User: The target is a STAS domain-containing protein from Chloroflexota: MKNLILDNFFHHKEKKLRDPLWHFVVKGLKMQITFSKQEQVTIMHLMGDIDASNYTSVIDKAQEAYNDGARHLLLDLEKVPYVSSAGLMALHTIARIFSGQMTQTKDGGRPVFRSLNPKQDTSAKDHVKLLNPQPAVEQVLEVVGLKQFLEVYKDLDTALKSF

The starting design is a 66-residue minibinder: QNYTKKILKFWKKIKKEVRKYAKKEGIKDEKLIKKLQRKLLEIYRKKGGEDFSDGWVSMILSIIQN

A model of the two together, with the target as the first chain:
Amino acid sequence: MKNLILDNFFHHKEKKLRDPLWHFVVKGLKMQITFSKQEQVTIMHLMGDIDASNYTSVIDKAQEAYNDGARHLLLDLEKVPYVSSAGLMALHTIARIFSGQMTQTKDGGRPVFRSLNPKQDTSAKDHVKLLNPQPAVEQVLEVVGLKQFLEVYKDLDTALKSF
Amino acid sequence: QNYTKKILKFWKKIKKEVRKYAKKEGIKDEKLIKKLQRKLLEIYRKKGGEDFSDGWVSMILSIIQN
């Protein structure tokens, strides 16, 4: 019962994240990925930070969805508080996958994140879009310049209609 | 201040690493090299983090060219 005033106050507002058992479980899970589908759009829900420890899993799941026939992907970033440089490269790679440009890579082929080119990747932003990035994540996307390839939406219905 | 010293140190590293990358890739356009250097500094100032991997630099280069 030590610091009851502060612990109880924050515990009430963030019970799920402050529960000792739940906190321990969340710390052991670096990224959770689920899928839903609506109006011919595959929605990829990401929970947790995207960083060097898990960015390949994010790419692999998006590639898996593409291989299963998905062609329009909405990345739900609402529950992603932080994206590292590796995470940003993963988002860029996913845009390349859905533009259909990944089948050419072989031994010593181009790195996955070498180029999105407006003349060669004219359809990239038609296939992958972002939903509800948190302010800090959206700021990083803007600074890096990835929003020229990945349109950002703040409303699910609007995002679905944009495809 | 300590913040200003970190920025100047990172700027020296950016100039060196970008020119090393440009030499390796055969990039001779001085305006493009300087644009890449300034973009990496802007990202550092706003996001933090020091990534000079070829993958990262290549991605940023592709972004500023288009």

How does it sit on the target?

Model: Every structure and outcome here is computed rather than measured. On the binder's second helix, Lys39, Ile43, Lys46 and Lys47 cover target Val140, Val143 and Val144. Binder Asp51, in a loop, hydrogen-bonds to target Ser85. On the third helix, Trp56, Met59 and Ile63 lie along a largely hydrophobic target surface that includes Leu88, Met89, His92, Leu146 and Phe149.

User: What happens in a trial of K47L with M59Y?

Model: Binder Lys47 rests on target Val140, and binder Met59 on target Leu88, Met89 and His92. The pair is predicted to weaken binding greatly, so the start remains the running best. No reliable pose emerges, leaving no contacts to explain the loss, and neither edit can be blamed alone.

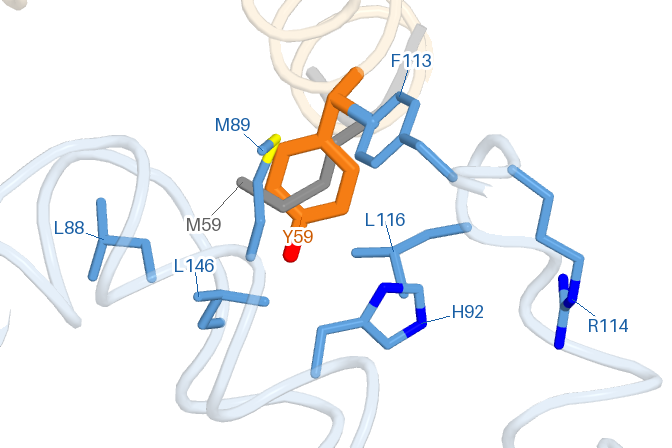
M59Y is shown near target Leu88, Met89 and His92, with the old side chain gray, the new one orange and target residues blue. The close-ups each come from a single predicted structure, whose polar contacts are dashed; the text follows the consensus of the predictions, so the two can differ.

User: And K47S with N66W?

Model: Binder Lys47 touches target Val140, while the binder's terminal Asn66 grazes target Gln148. Computed binding goes down sharply, and both edits are dropped. The variant cannot be placed with confidence, so the cause stays open.

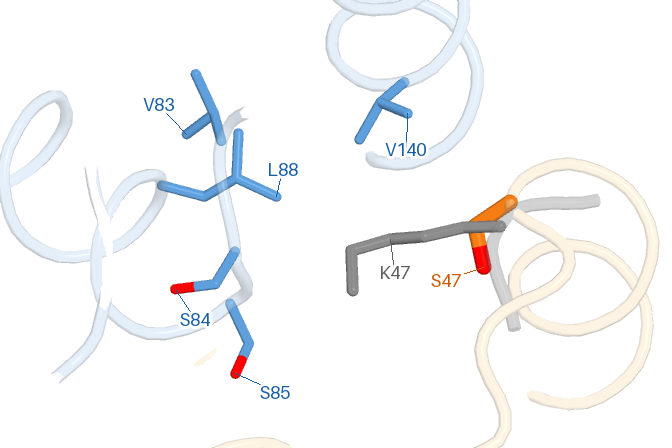
K47S is laid onto the earlier pose, near target Ser85, Leu88 and Val140.

User: What about K47T?

Model: This again replaces the lysine on target Val140. The modelled interface improves greatly, making this the running best. Binder Thr47 touches both target Val140 and Val143, although binder Ile43 loses target Val143 and binder Met59 loses target Leu88. A compact, branched side chain with a methyl group probably suits these valines better than a long, charged one.

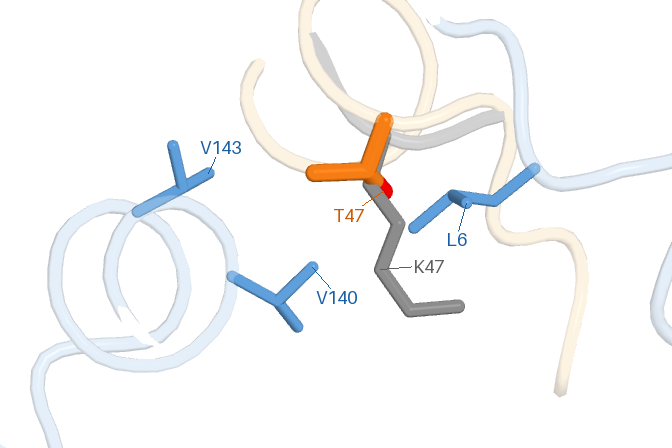
K47T is shown by target Val140 and Val143, with the old binder laid onto the new pose.

User: How do I7D and F52L fare together?

Model: Neither binder Ile7, in the first helix, nor Phe52, in a loop, steadily touches the target. The pair is predicted to be advantageous, and both edits join the running best. The new residues make no steady contact either, so contacts explain neither the gain nor which edit supplies it.

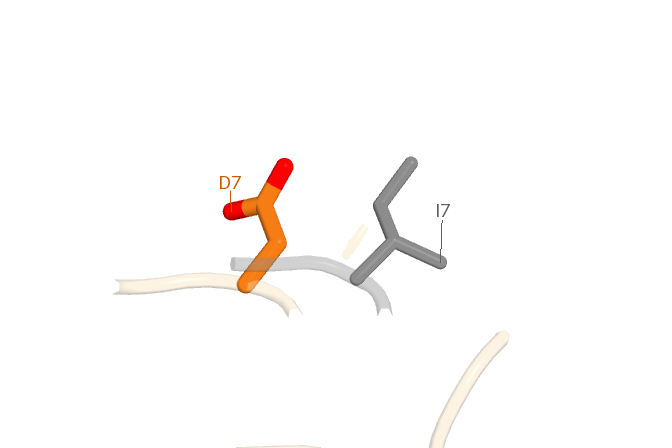
I7D is shown with no target residue close enough to draw.

User: What does S62R do?

Model: Binder Ser62, on the third helix, just brushes target His92. Computed binding stays about level, and the edit is not kept. The arginine lies against target Ser115 but near the like charge of target Arg96, so repulsion may offset the packing.

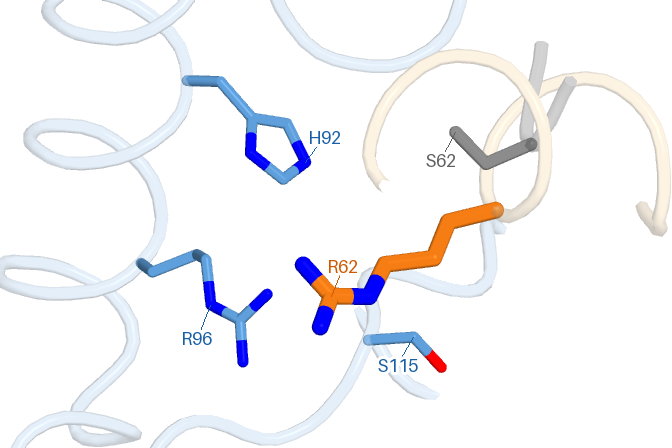
S62R is shown with target His92, Arg96 and Ser115.

User: And E42D?

Model: Binder Glu42, on the second helix, hardly reaches target Val143. The edit is predicted to be tolerated, leaving the running best unchanged. The shorter aspartate keeps both the charge and the faint contact, which probably explains the similar result.

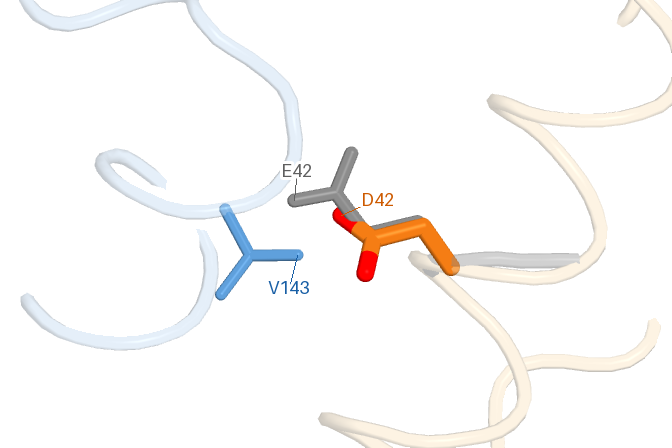
E42D is shown beside target Val143, with the old binder laid onto the new pose.

User: How about S62D?

Model: This replaces the same serine at the edge of target His92. The modelled interface is about as good as before, so serine stays. Yet the aspartate forms a salt bridge with target Arg96 and hydrogen-bonds to target His92, Ser115 and the Leu116 backbone. These bonds may only repay the cost of stripping water from a charged group.

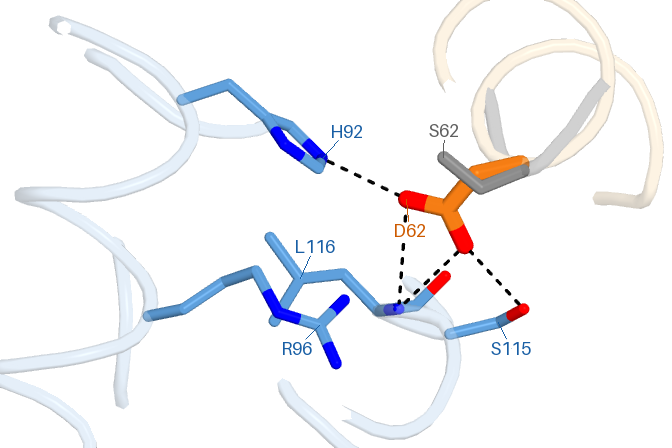
S62D is shown among target His92, Arg96, Ser115 and Leu116, with the old binder laid onto the new pose.

User: What comes of T47Y?

Model: Binder Thr47 sits against target Val140 and Val143. The edit is predicted to weaken binding, and threonine is retained. Tyrosine keeps target Val140 and hydrogen-bonds to the backbone of target Val83, but loses Val143. Its ring may be too bulky to settle against both valines.

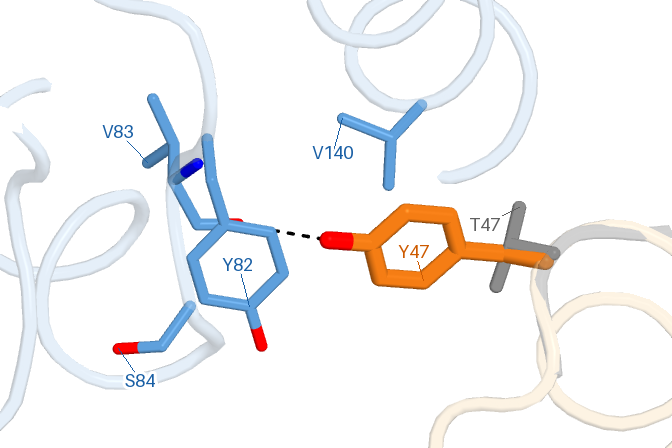
T47Y is shown near target Val83 and Val140, with the old binder laid onto the new pose.

User: And a trial combining E42D with K46I?

Model: Binder Glu42 skims target Val143, while binder Lys46 packs against it. The modelled interface deteriorates, so neither edit is kept. Binder Asp42 remains peripheral, and Ile46 touches target Gln139 and Val143. Binder Met59 gains target Leu146, but binder Thr47 loses target Val143. Since E42D alone changes little, the isoleucine plausibly disturbs its neighbor, though a joint effect is possible.

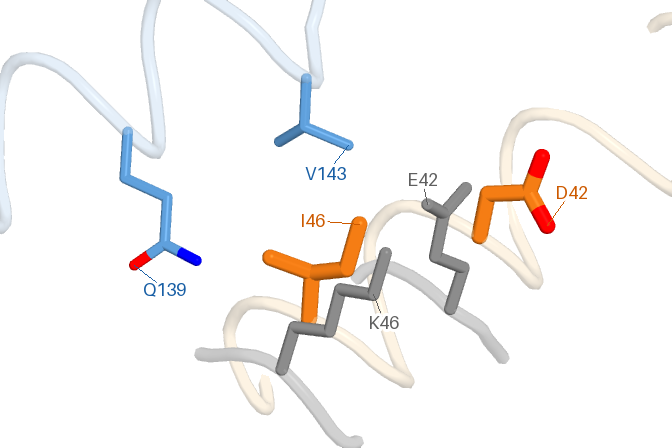
K46I and E42D are shown with target Gln139 and Val143.

User: What does W56F do?

Model: Binder Trp56 spans target Ser85, Leu88, Met89 and Val144. Computed binding barely moves, and tryptophan stays. Phenylalanine holds target Ser85 and Met89 while giving up the others, suggesting that a smaller aromatic ring supplies enough packing here.

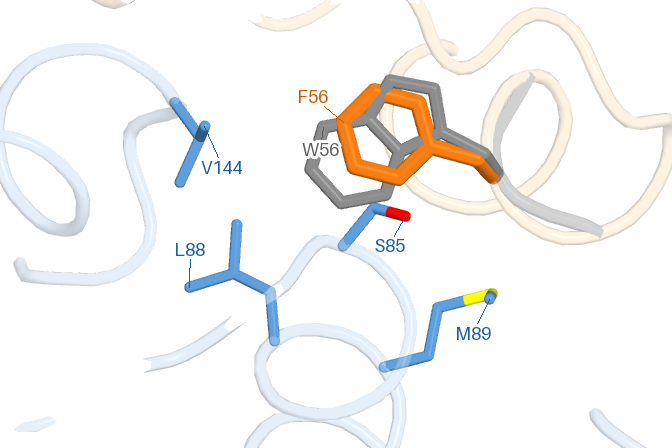
W56F is shown with target Ser85, Leu88, Met89 and Val144, the old binder laid onto the new pose.

User: How does K46R fare?

Model: Binder Lys46 leans on target Val143. The swap is predicted to be tolerated, without displacing the running best. Arginine keeps that contact and adds a backbone hydrogen bond with target Gln139. Both side chains are long, flexible and positive, which probably makes them interchangeable.

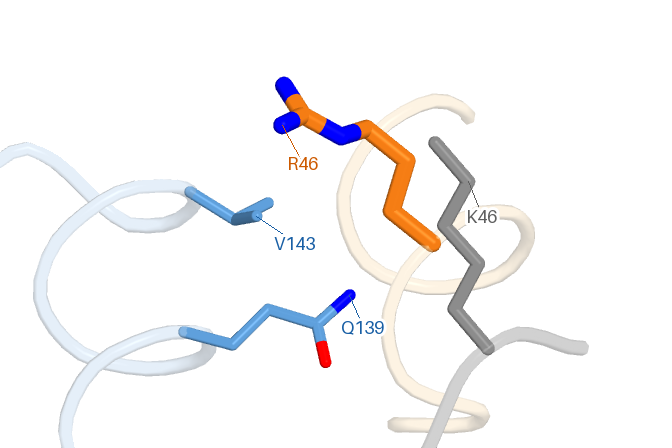
K46R is shown beside target Gln139 and Val143.

User: What about K46V with M59H?

Model: Binder Lys46 touches target Val143, and binder Met59 meets target Met89, His92 and, in this comparison, Leu88. The pair is predicted to be severely damaging and is discarded. Binder Val46 contacts target Gln139 and Val143, while binder His59 holds only target Met89 and His92. Target Val143 gains binder Ile43 but loses binder Thr47, a loss also seen with isoleucine at 46. Branching near the backbone at 46, a more polar ring at 59, or both could be responsible.

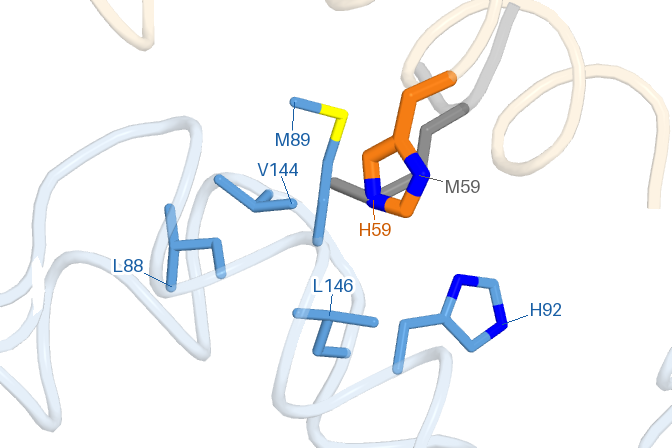
M59H is shown near target Leu88, Met89 and His92.

User: And K39I?

Model: Binder Lys39 hydrogen-bonds to the backbone of target Val143 and lies against target Val144. Computed binding goes down steeply, so lysine stays. There is no dependable pose to inspect, but isoleucine's side chain cannot donate a hydrogen bond, so an anchor may be lost.

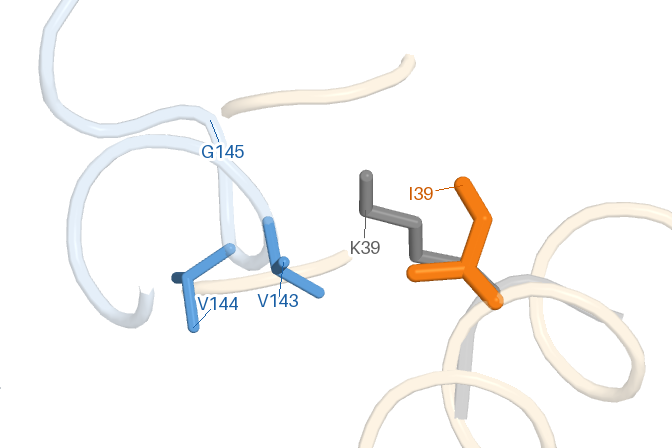
K39I is laid onto the earlier pose, by target Val143, Val144 and Gly145.

User: What happens with L41M?

Model: Binder Leu41, on the second helix, has no lasting target contact. Predicted binding is essentially unchanged, and the edit is left out. Binder Met59 picks up target Leu146, but the new methionine also stays off the interface, probably why this conservative swap matters little.

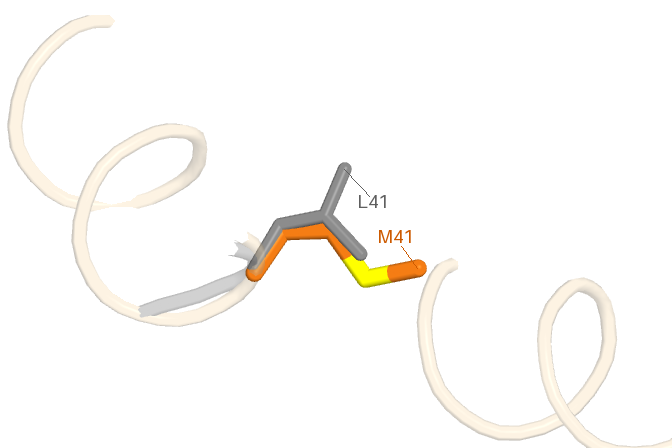
L41M is shown with the old binder laid onto the new pose and no target residue near enough to draw.

User: How about G49I?

Model: Binder Gly49 sits in a loop without a steady hold on the target. The edit is predicted to strengthen binding and enters the running best. Isoleucine only lightly touches target Ser85, Leu88 and Val140. It may cover some hydrophobic surface or stiffen the loop, but such faint contacts do not settle the reason.

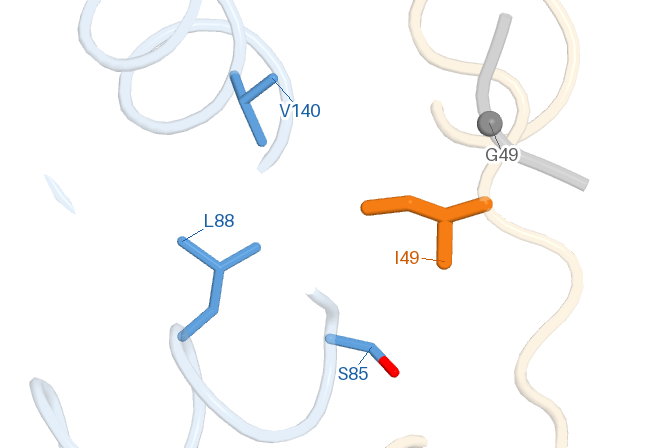
G49I is shown with target Ser85, Leu88 and Val140.

User: And K39Y with I63Q?

Model: Binder Lys39 bonds to the target's Val143 backbone. Binder Ile63 nestles against target Val144, Gly145, Leu146 and Phe149, with a backbone hydrogen bond to target Gln148. The modelled interface deteriorates, and the running best stands. Binder Tyr39 keeps the backbone bond and touches target Val144. Binder Gln63 hydrogen-bonds to target Gln148 but loses target Val144 and Leu146. Reduced hydrophobic packing is a plausible cause, though neither edit is isolated.

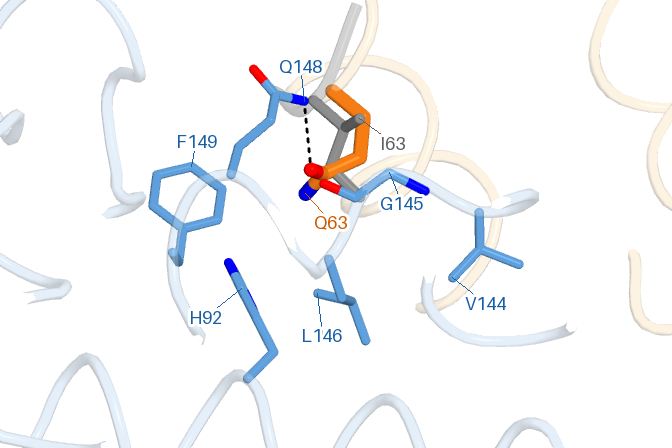
I63Q is shown among target Val144, Gly145, Leu146, Gln148 and Phe149.

User: Which design is best overall?

Model: The one carrying I7D, K47T, G49I and F52L: QNYTKKDLKFWKKIKKEVRKYAKKEGIKDEKLIKKLQRKLLEIYRKTGIEDLSDGWVSMILSIIQN

Its predicted binding is far better than the start's, and its interface is modelled with confidence.

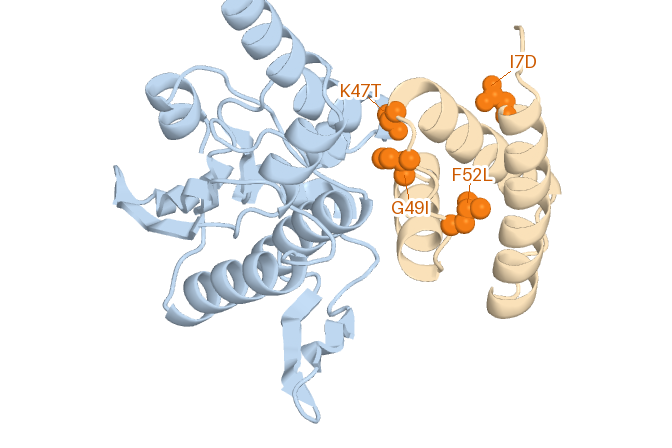
The whole final complex is shown with the target pale blue, the binder pale orange and side chains that differ from the start as orange spheres.

User: What does this target want from a binder?

Model: The predictions favor close packing over target Val140, Val143 and Val144 and the neighboring surface around Met89 and Phe149. On the binder, that means compact threonine at 47, a long hydrogen-bond donor such as lysine at 39, and lysine or arginine at 46. They also favor an aromatic ring at 56 and isoleucine over glycine at 49. Methionine at 59 and isoleucine at 63 look worth keeping, though that evidence comes from paired edits, as does the benefit of Asp7 with Leu52. Binder Ile43, Asp51 and Asn66 complete the interface, but no trial isolates them.

The predictions argue against isoleucine at binder position 39 and tyrosine at 47 and, less certainly, against isoleucine or valine at 46, rings at 59 and a polar residue at 63. Extra polar contacts at 62 bring no computed gain.